Client: My starting design is a nanobody against a bacterial MoaD/ThiS family protein, both numbered sequentially along the chain.

Target: MASVVLPAALRDVAGRDGRIEIDARNVRELFRRLREAYPALAELTEAGLAVSIDGEIVPDPMLEELRPDSEVHFLPQIGGG

Nanobody: QVQLQESGGGSVQAGGSLKLSCAASGRTDDIYIMGWFRQAPGQDREFVATIFLRGGAAYADSVKGRFTISRDNAKNTGYLQMNSLKPEDTAVYYCAAVSLRDLDPPWDFGYWGQGTQVTVSS

How does it sit?

Consultant: All structures and outcomes here are predictions, with no binding measurements behind them. CDR2 lies against target L10, V13 and the stretch from L41 to E46. CDR3 covers target P7 to R11 and reaches P76. Framework F47 rests on target D12 and V13. The best design so far is our reference for each variant.

Client: Binder F52, in CDR2, packs against target L10, L41, E43 and L44. What is the net effect of F52L?

Consultant: A predicted gain in binding, so this becomes the reference. Leucine keeps those contacts except L41. The smaller side chain probably fits this largely hydrophobic patch more easily.

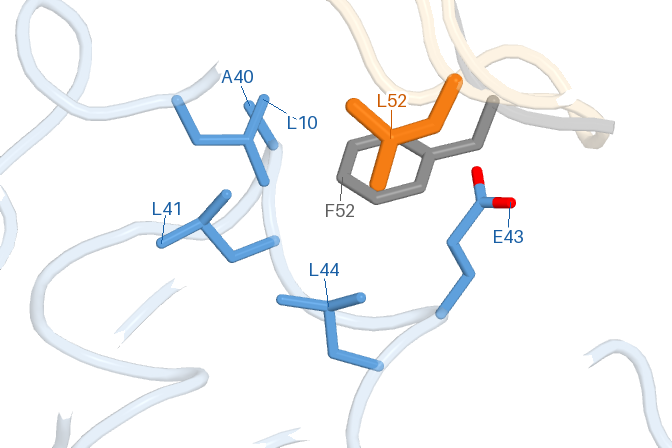
F52L beside target L10, L41, E43 and L44, with the old side chain gray, the new one orange and target residues blue. Each close-up shows one of several predicted models, with close polar atoms joined by dashes; the text follows the consensus of the predictions, so the two can differ.

Client: Binder A58, also in CDR2, touches target V13. Does A58S do anything?

Consultant: Not really, it's predicted to be neutral. Serine still touches V13, and binder L52 picks up target L41. A small hydroxyl seems tolerated, but we keep alanine.

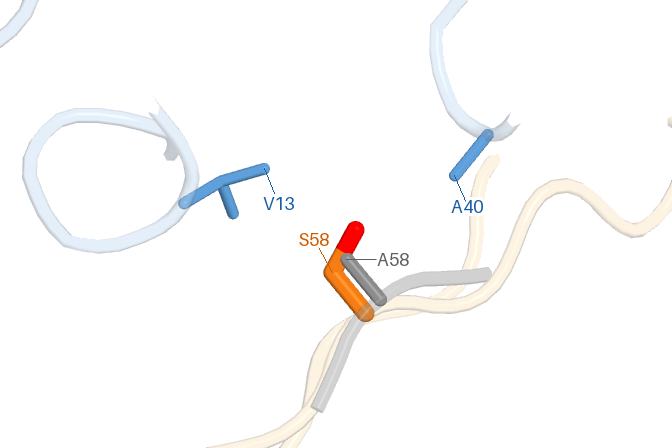
A58S with target V13 and A40.

Client: Classify Y32W, T50W, G55H and P106T together. In CDR1, Y32 rests on target P76. In CDR2, T50 grazes target L10 and V13, and G55 grazes E43. In CDR3, P106 packs against target A8 and shares a backbone hydrogen bond with it.

Consultant: Predicted binding is essentially unchanged, so the reference stays. Both tryptophans broaden their hydrophobic contacts, H55 hydrogen-bonds to target E43 and E46, and T106 keeps only the backbone bond. However, binder A58 loses target V13 and W107 loses L75, so gains and losses may cancel.

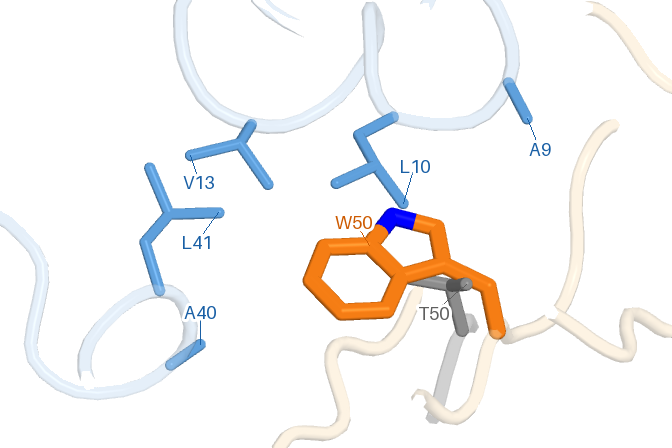
T50W among target L10, V13, A40 and L41.

Client: Characterise G56Y, A57L, L100F and D108T combined. Binder G56 hydrogen-bonds through its backbone to target E43, A57 skims A40, and L100 skims P76 to I78. Binder D108 touches target A8 and forms a salt bridge with R11.

Consultant: Severely impaired binding is predicted, with no reliable pose. Crowding in CDR2 or the missing salt bridge could be responsible, but no replacement can be singled out.

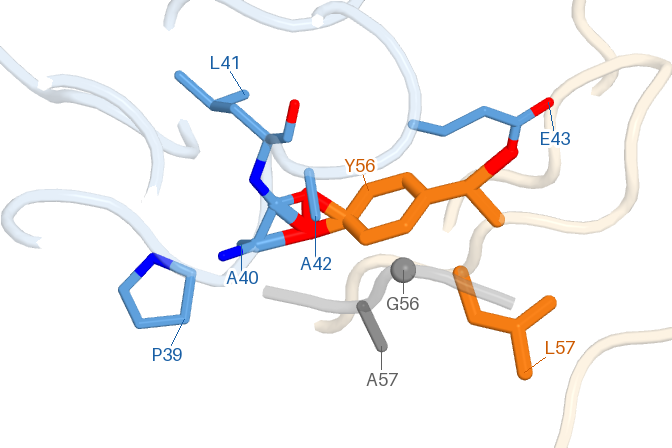
G56Y and A57L near target P39 to E43.

Client: R101, in CDR3, has no steady target contact. What is the net effect of R101E?

Consultant: None to speak of in the prediction, and we keep arginine. Glutamate makes no steady contact either, probably explaining why the charge reversal matters so little.

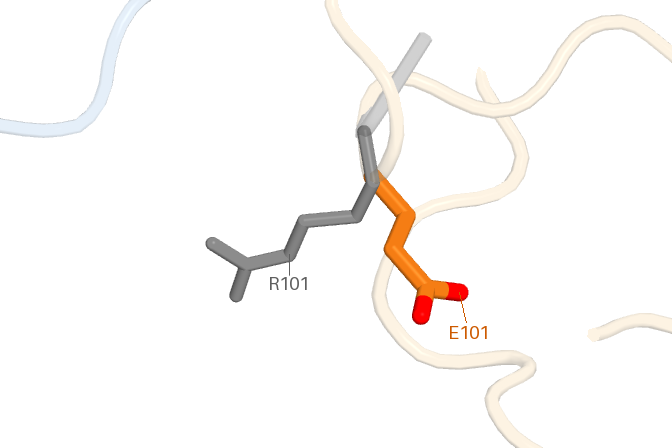
R101E, with no target residue close enough to draw.

Client: R54, in CDR2, lies against target E43, hydrogen-bonds to it through the backbone, and forms a salt bridge with E46. Does R54P do anything?

Consultant: Yes, it greatly weakens predicted binding, leaving the pose uncertain. Proline lacks both the charge and a backbone NH, and may also distort the loop.

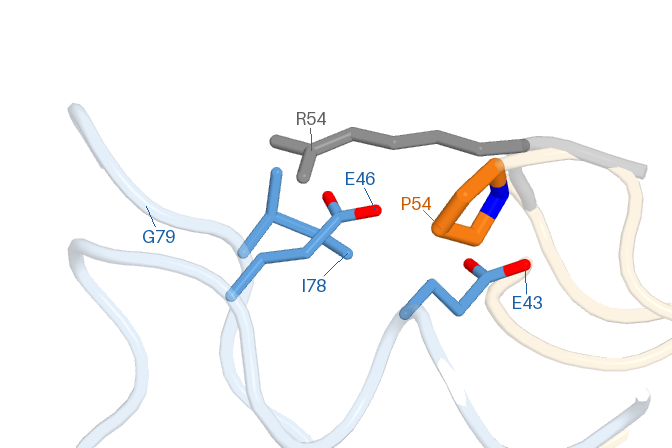
R54P laid onto the earlier design's pose, near target E43 and E46.

Client: Back to binder A58, on target V13. How would you classify A58Y?

Consultant: Predicted binding decreases. Tyrosine still touches V13, and binder L103 gains target I78, but binder W107 loses its backbone bond to target A8. Since serine is tolerated, the bulky ring may be shifting the nanobody.

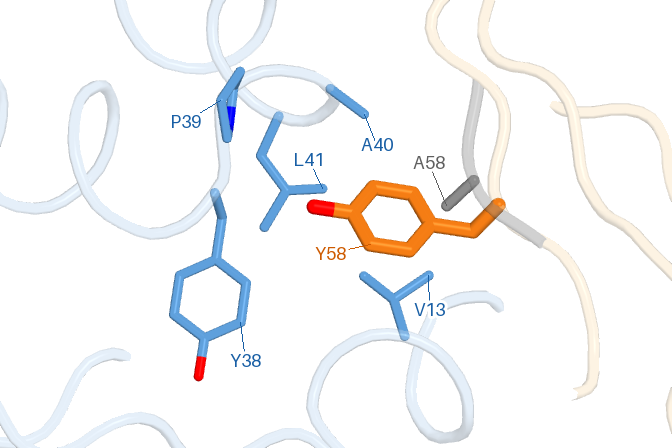
A58Y with target V13 and Y38 to L41.

Client: Binder L52 sits against target L10, E43 and L44. Characterise L52D.

Consultant: Predicted binding is badly impaired, and no dependable pose emerges. Aspartate would put a negative charge among leucines and beside target E43, which is probably costly on both counts.

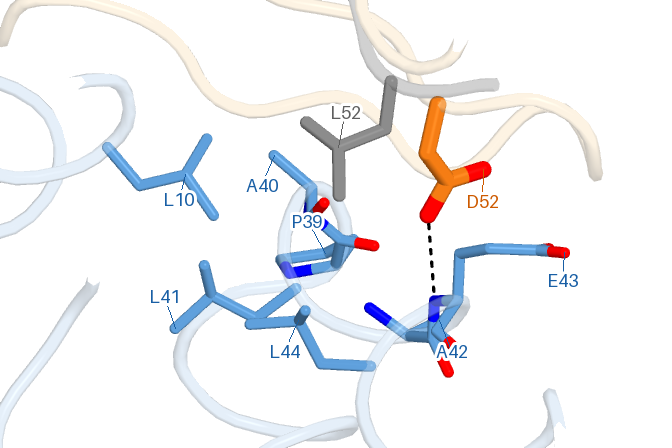
L52D among target L10, L41, E43 and L44.

Client: F109, in CDR3, rests on target A9. What is the net effect of F109Y?

Consultant: No real change is predicted, so phenylalanine stays. Tyrosine keeps the A9 contact, suggesting that the ring does the same job with a hydroxyl attached.

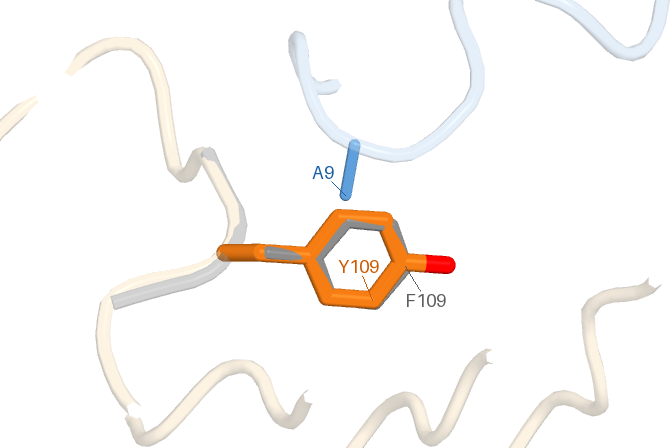
F109Y beside target A9.

Client: Does R54K do anything, given binder R54's bonds to target E43 and E46?

Consultant: Not really, it's computed to be neutral, and arginine stays. Lysine preserves the backbone bond and the salt bridge, and packs against both glutamates. Either long, positive side chain appears to serve.

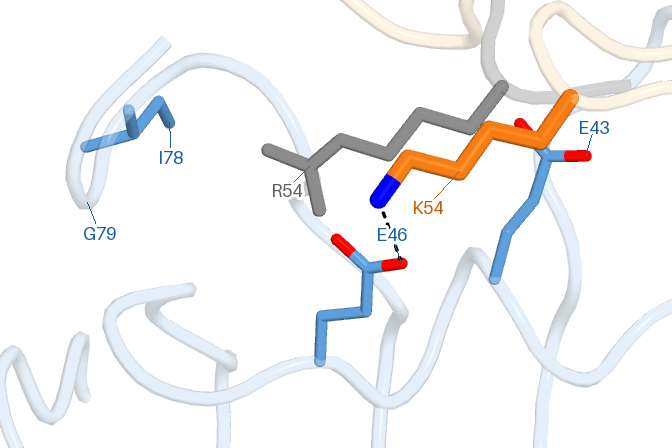
R54K with target E43 and E46.

Client: Classify F109M, again at the binder's contact with target A9.

Consultant: Predicted binding decreases sharply, with no trustworthy pose. One small contact hardly explains that. Since tyrosine is tolerated, an aromatic ring may help support CDR3.

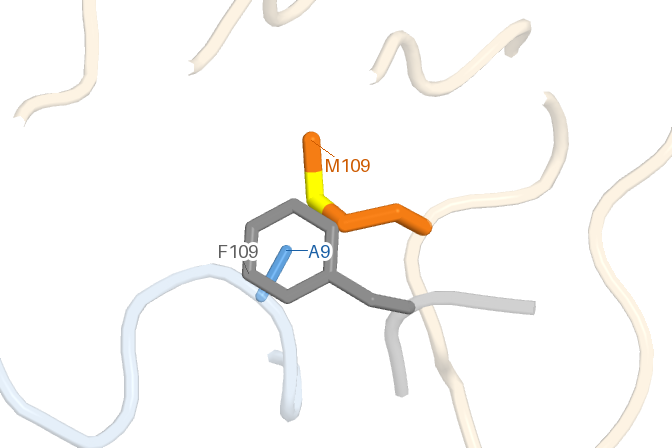
F109M beside target A9.

Client: Characterise L52F, R54D, G56A and D108E together. Binder L52 occupies the patch around target L10, R54 and G56 bond to E43, and R54 and D108 pair with E46 and R11 respectively.

Consultant: Binding is predicted to be heavily impaired, and the pose is unresolved. Aspartate facing the target's glutamates is a plausible cause, though the other replacements may contribute.

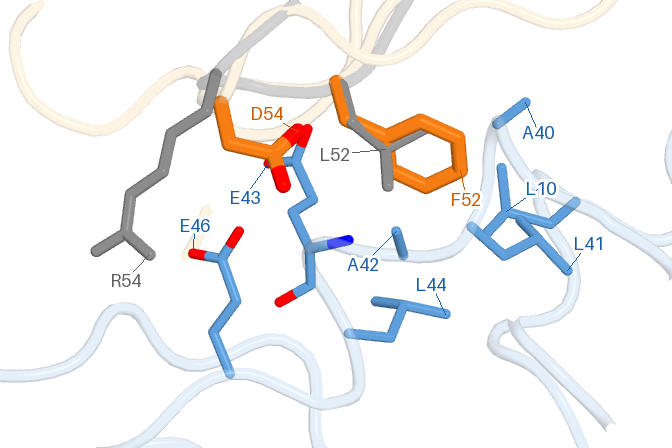
R54D and L52F laid onto the earlier design's pose, near target L10, E43, L44 and E46.

Client: Binder P106 has that packing and backbone bond with target A8. What is the net effect of P106E?

Consultant: A predicted gain, making this the reference. Glutamate keeps the bond but loses the packing. Binder Y32 gains target L44 and a hydrogen bond to E43, while binder G56 loses its bond to E43. The new side chain has no evident partner, so the benefit may come from the loops resettling.

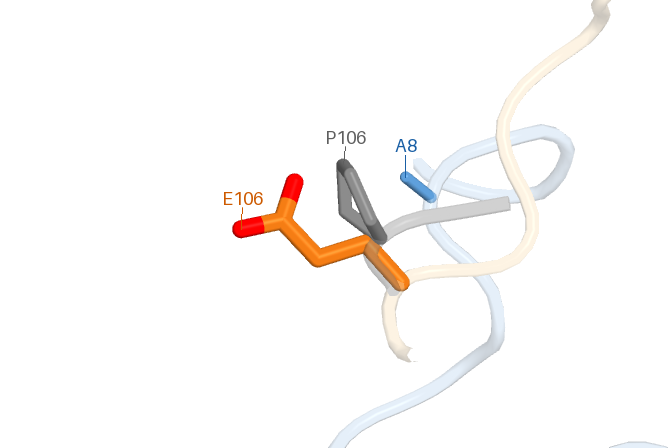
P106E beside target A8.

Client: Binder L52 packs against target L10, E43 and L44. Does L52W do anything?

Consultant: Yes, it greatly weakens predicted binding, with no reliable pose. Tryptophan is probably too large for a patch that prefers leucine to phenylalanine.

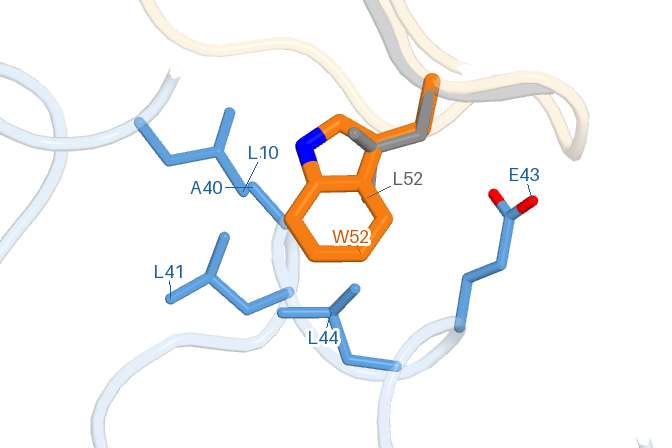
L52W laid onto the earlier design's pose, among target L10, L41, E43 and L44.

Client: Classify L53R, A58S, L103I and D104G together. In CDR2, L53 hydrogen-bonds through its backbone to target E43, and A58 touches V13. In CDR3, L103 has no steady contact and D104 brushes target P76.

Consultant: Predicted binding increases, and all are carried forward. R53 adds a salt bridge to target E43, S58 stays on V13, I103 reaches P76, and G104 has no steady contact. Binder Y32 loses target L49 and its bond to E43, and binder L52 loses target L44. Positive charge plausibly suits this acidic stretch, but credit stays with the group.

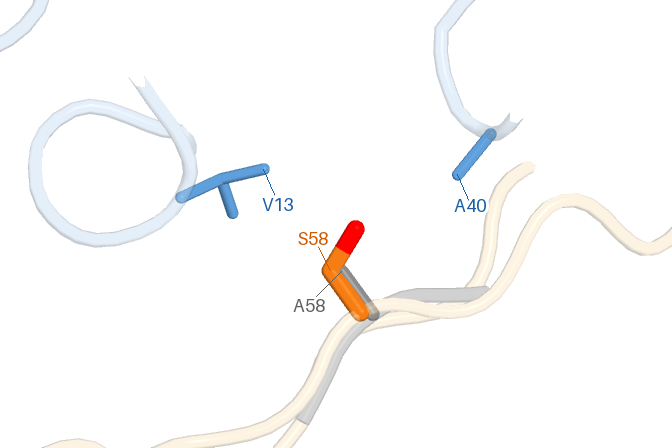
A58S with target V13 and A40.

Client: W107, in CDR3, packs against target P7, L49, L75 and P76, and hydrogen-bonds to the backbones of A9 and F74. Characterise W107Y.

Consultant: Improved binding is predicted, giving a new reference. Tyrosine only grazes target A8 and A9, and binder E106 loses its bond to A8. However, binder I103 gains target P7 and L49, and Y32 regains L49. The smaller ring may let them settle in.

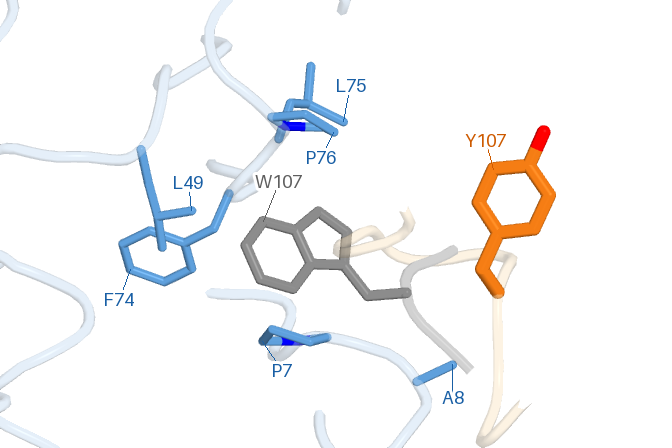
W107Y with target P7, A8, L49 and F74 to P76.

Client: Binder L52 now touches target L10, L41 and E43. What is the net effect of L52F?

Consultant: A large predicted loss. Phenylalanine adds target L44, but binder Y32 loses L44 and L49, and T50 loses L10. Despite new contacts elsewhere, the ring seems to displace its neighbours.

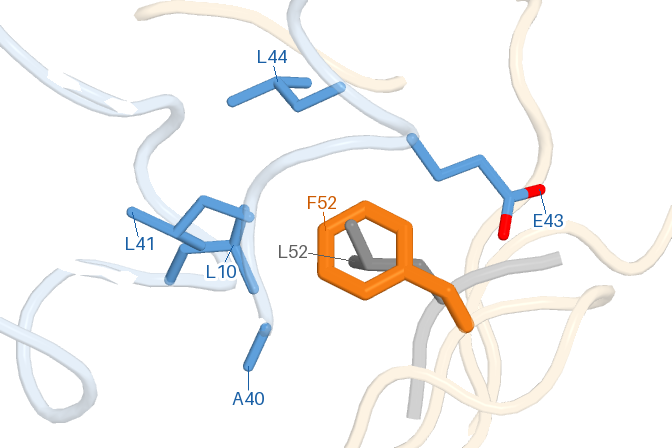
L52F among target L10, L41, E43 and L44.

Client: Which design is best overall?

Consultant: The one carrying F52L, L53R, A58S, L103I, D104G, P106E and W107Y. It has a confident modelled interface and far better predicted binding than the start.

Final sequence: QVQLQESGGGSVQAGGSLKLSCAASGRTDDIYIMGWFRQAPGQDREFVATILRRGGASYADSVKGRFTISRDNAKNTGYLQMNSLKPEDTAVYYCAAVSLRDIGPEYDFGYWGQGTQVTVSS

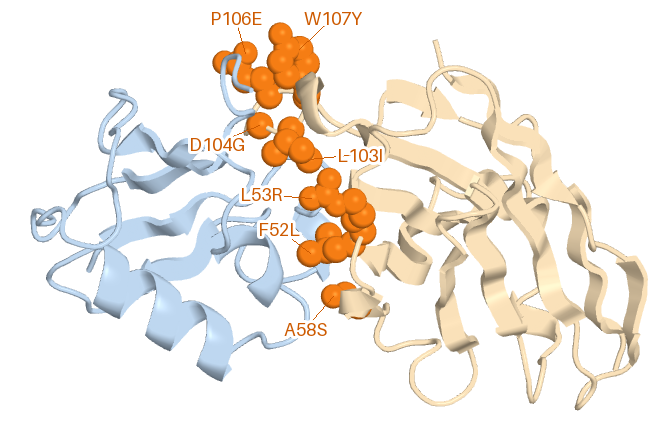
The final complex, target pale blue and binder pale orange, with side chains that differ from the start as orange spheres.

Client: What does this target want from a binder?

Consultant: The predictions favor leucine at binder position 52, against target L10 and L41, and long, positive side chains at 53 and 54, facing target E43 and E46. They favor a small residue at binder 58 and an aromatic ring at 109. In the best model, binder Y32 and I103 cover target L49, G104 bonds to the backbone of A8, and D108 pairs with R11. Glutamate at binder 106 and tyrosine at 107 seem to help indirectly. Avoid large rings or aspartate at 52, proline at 54, bulk at 58 and methionine at 109.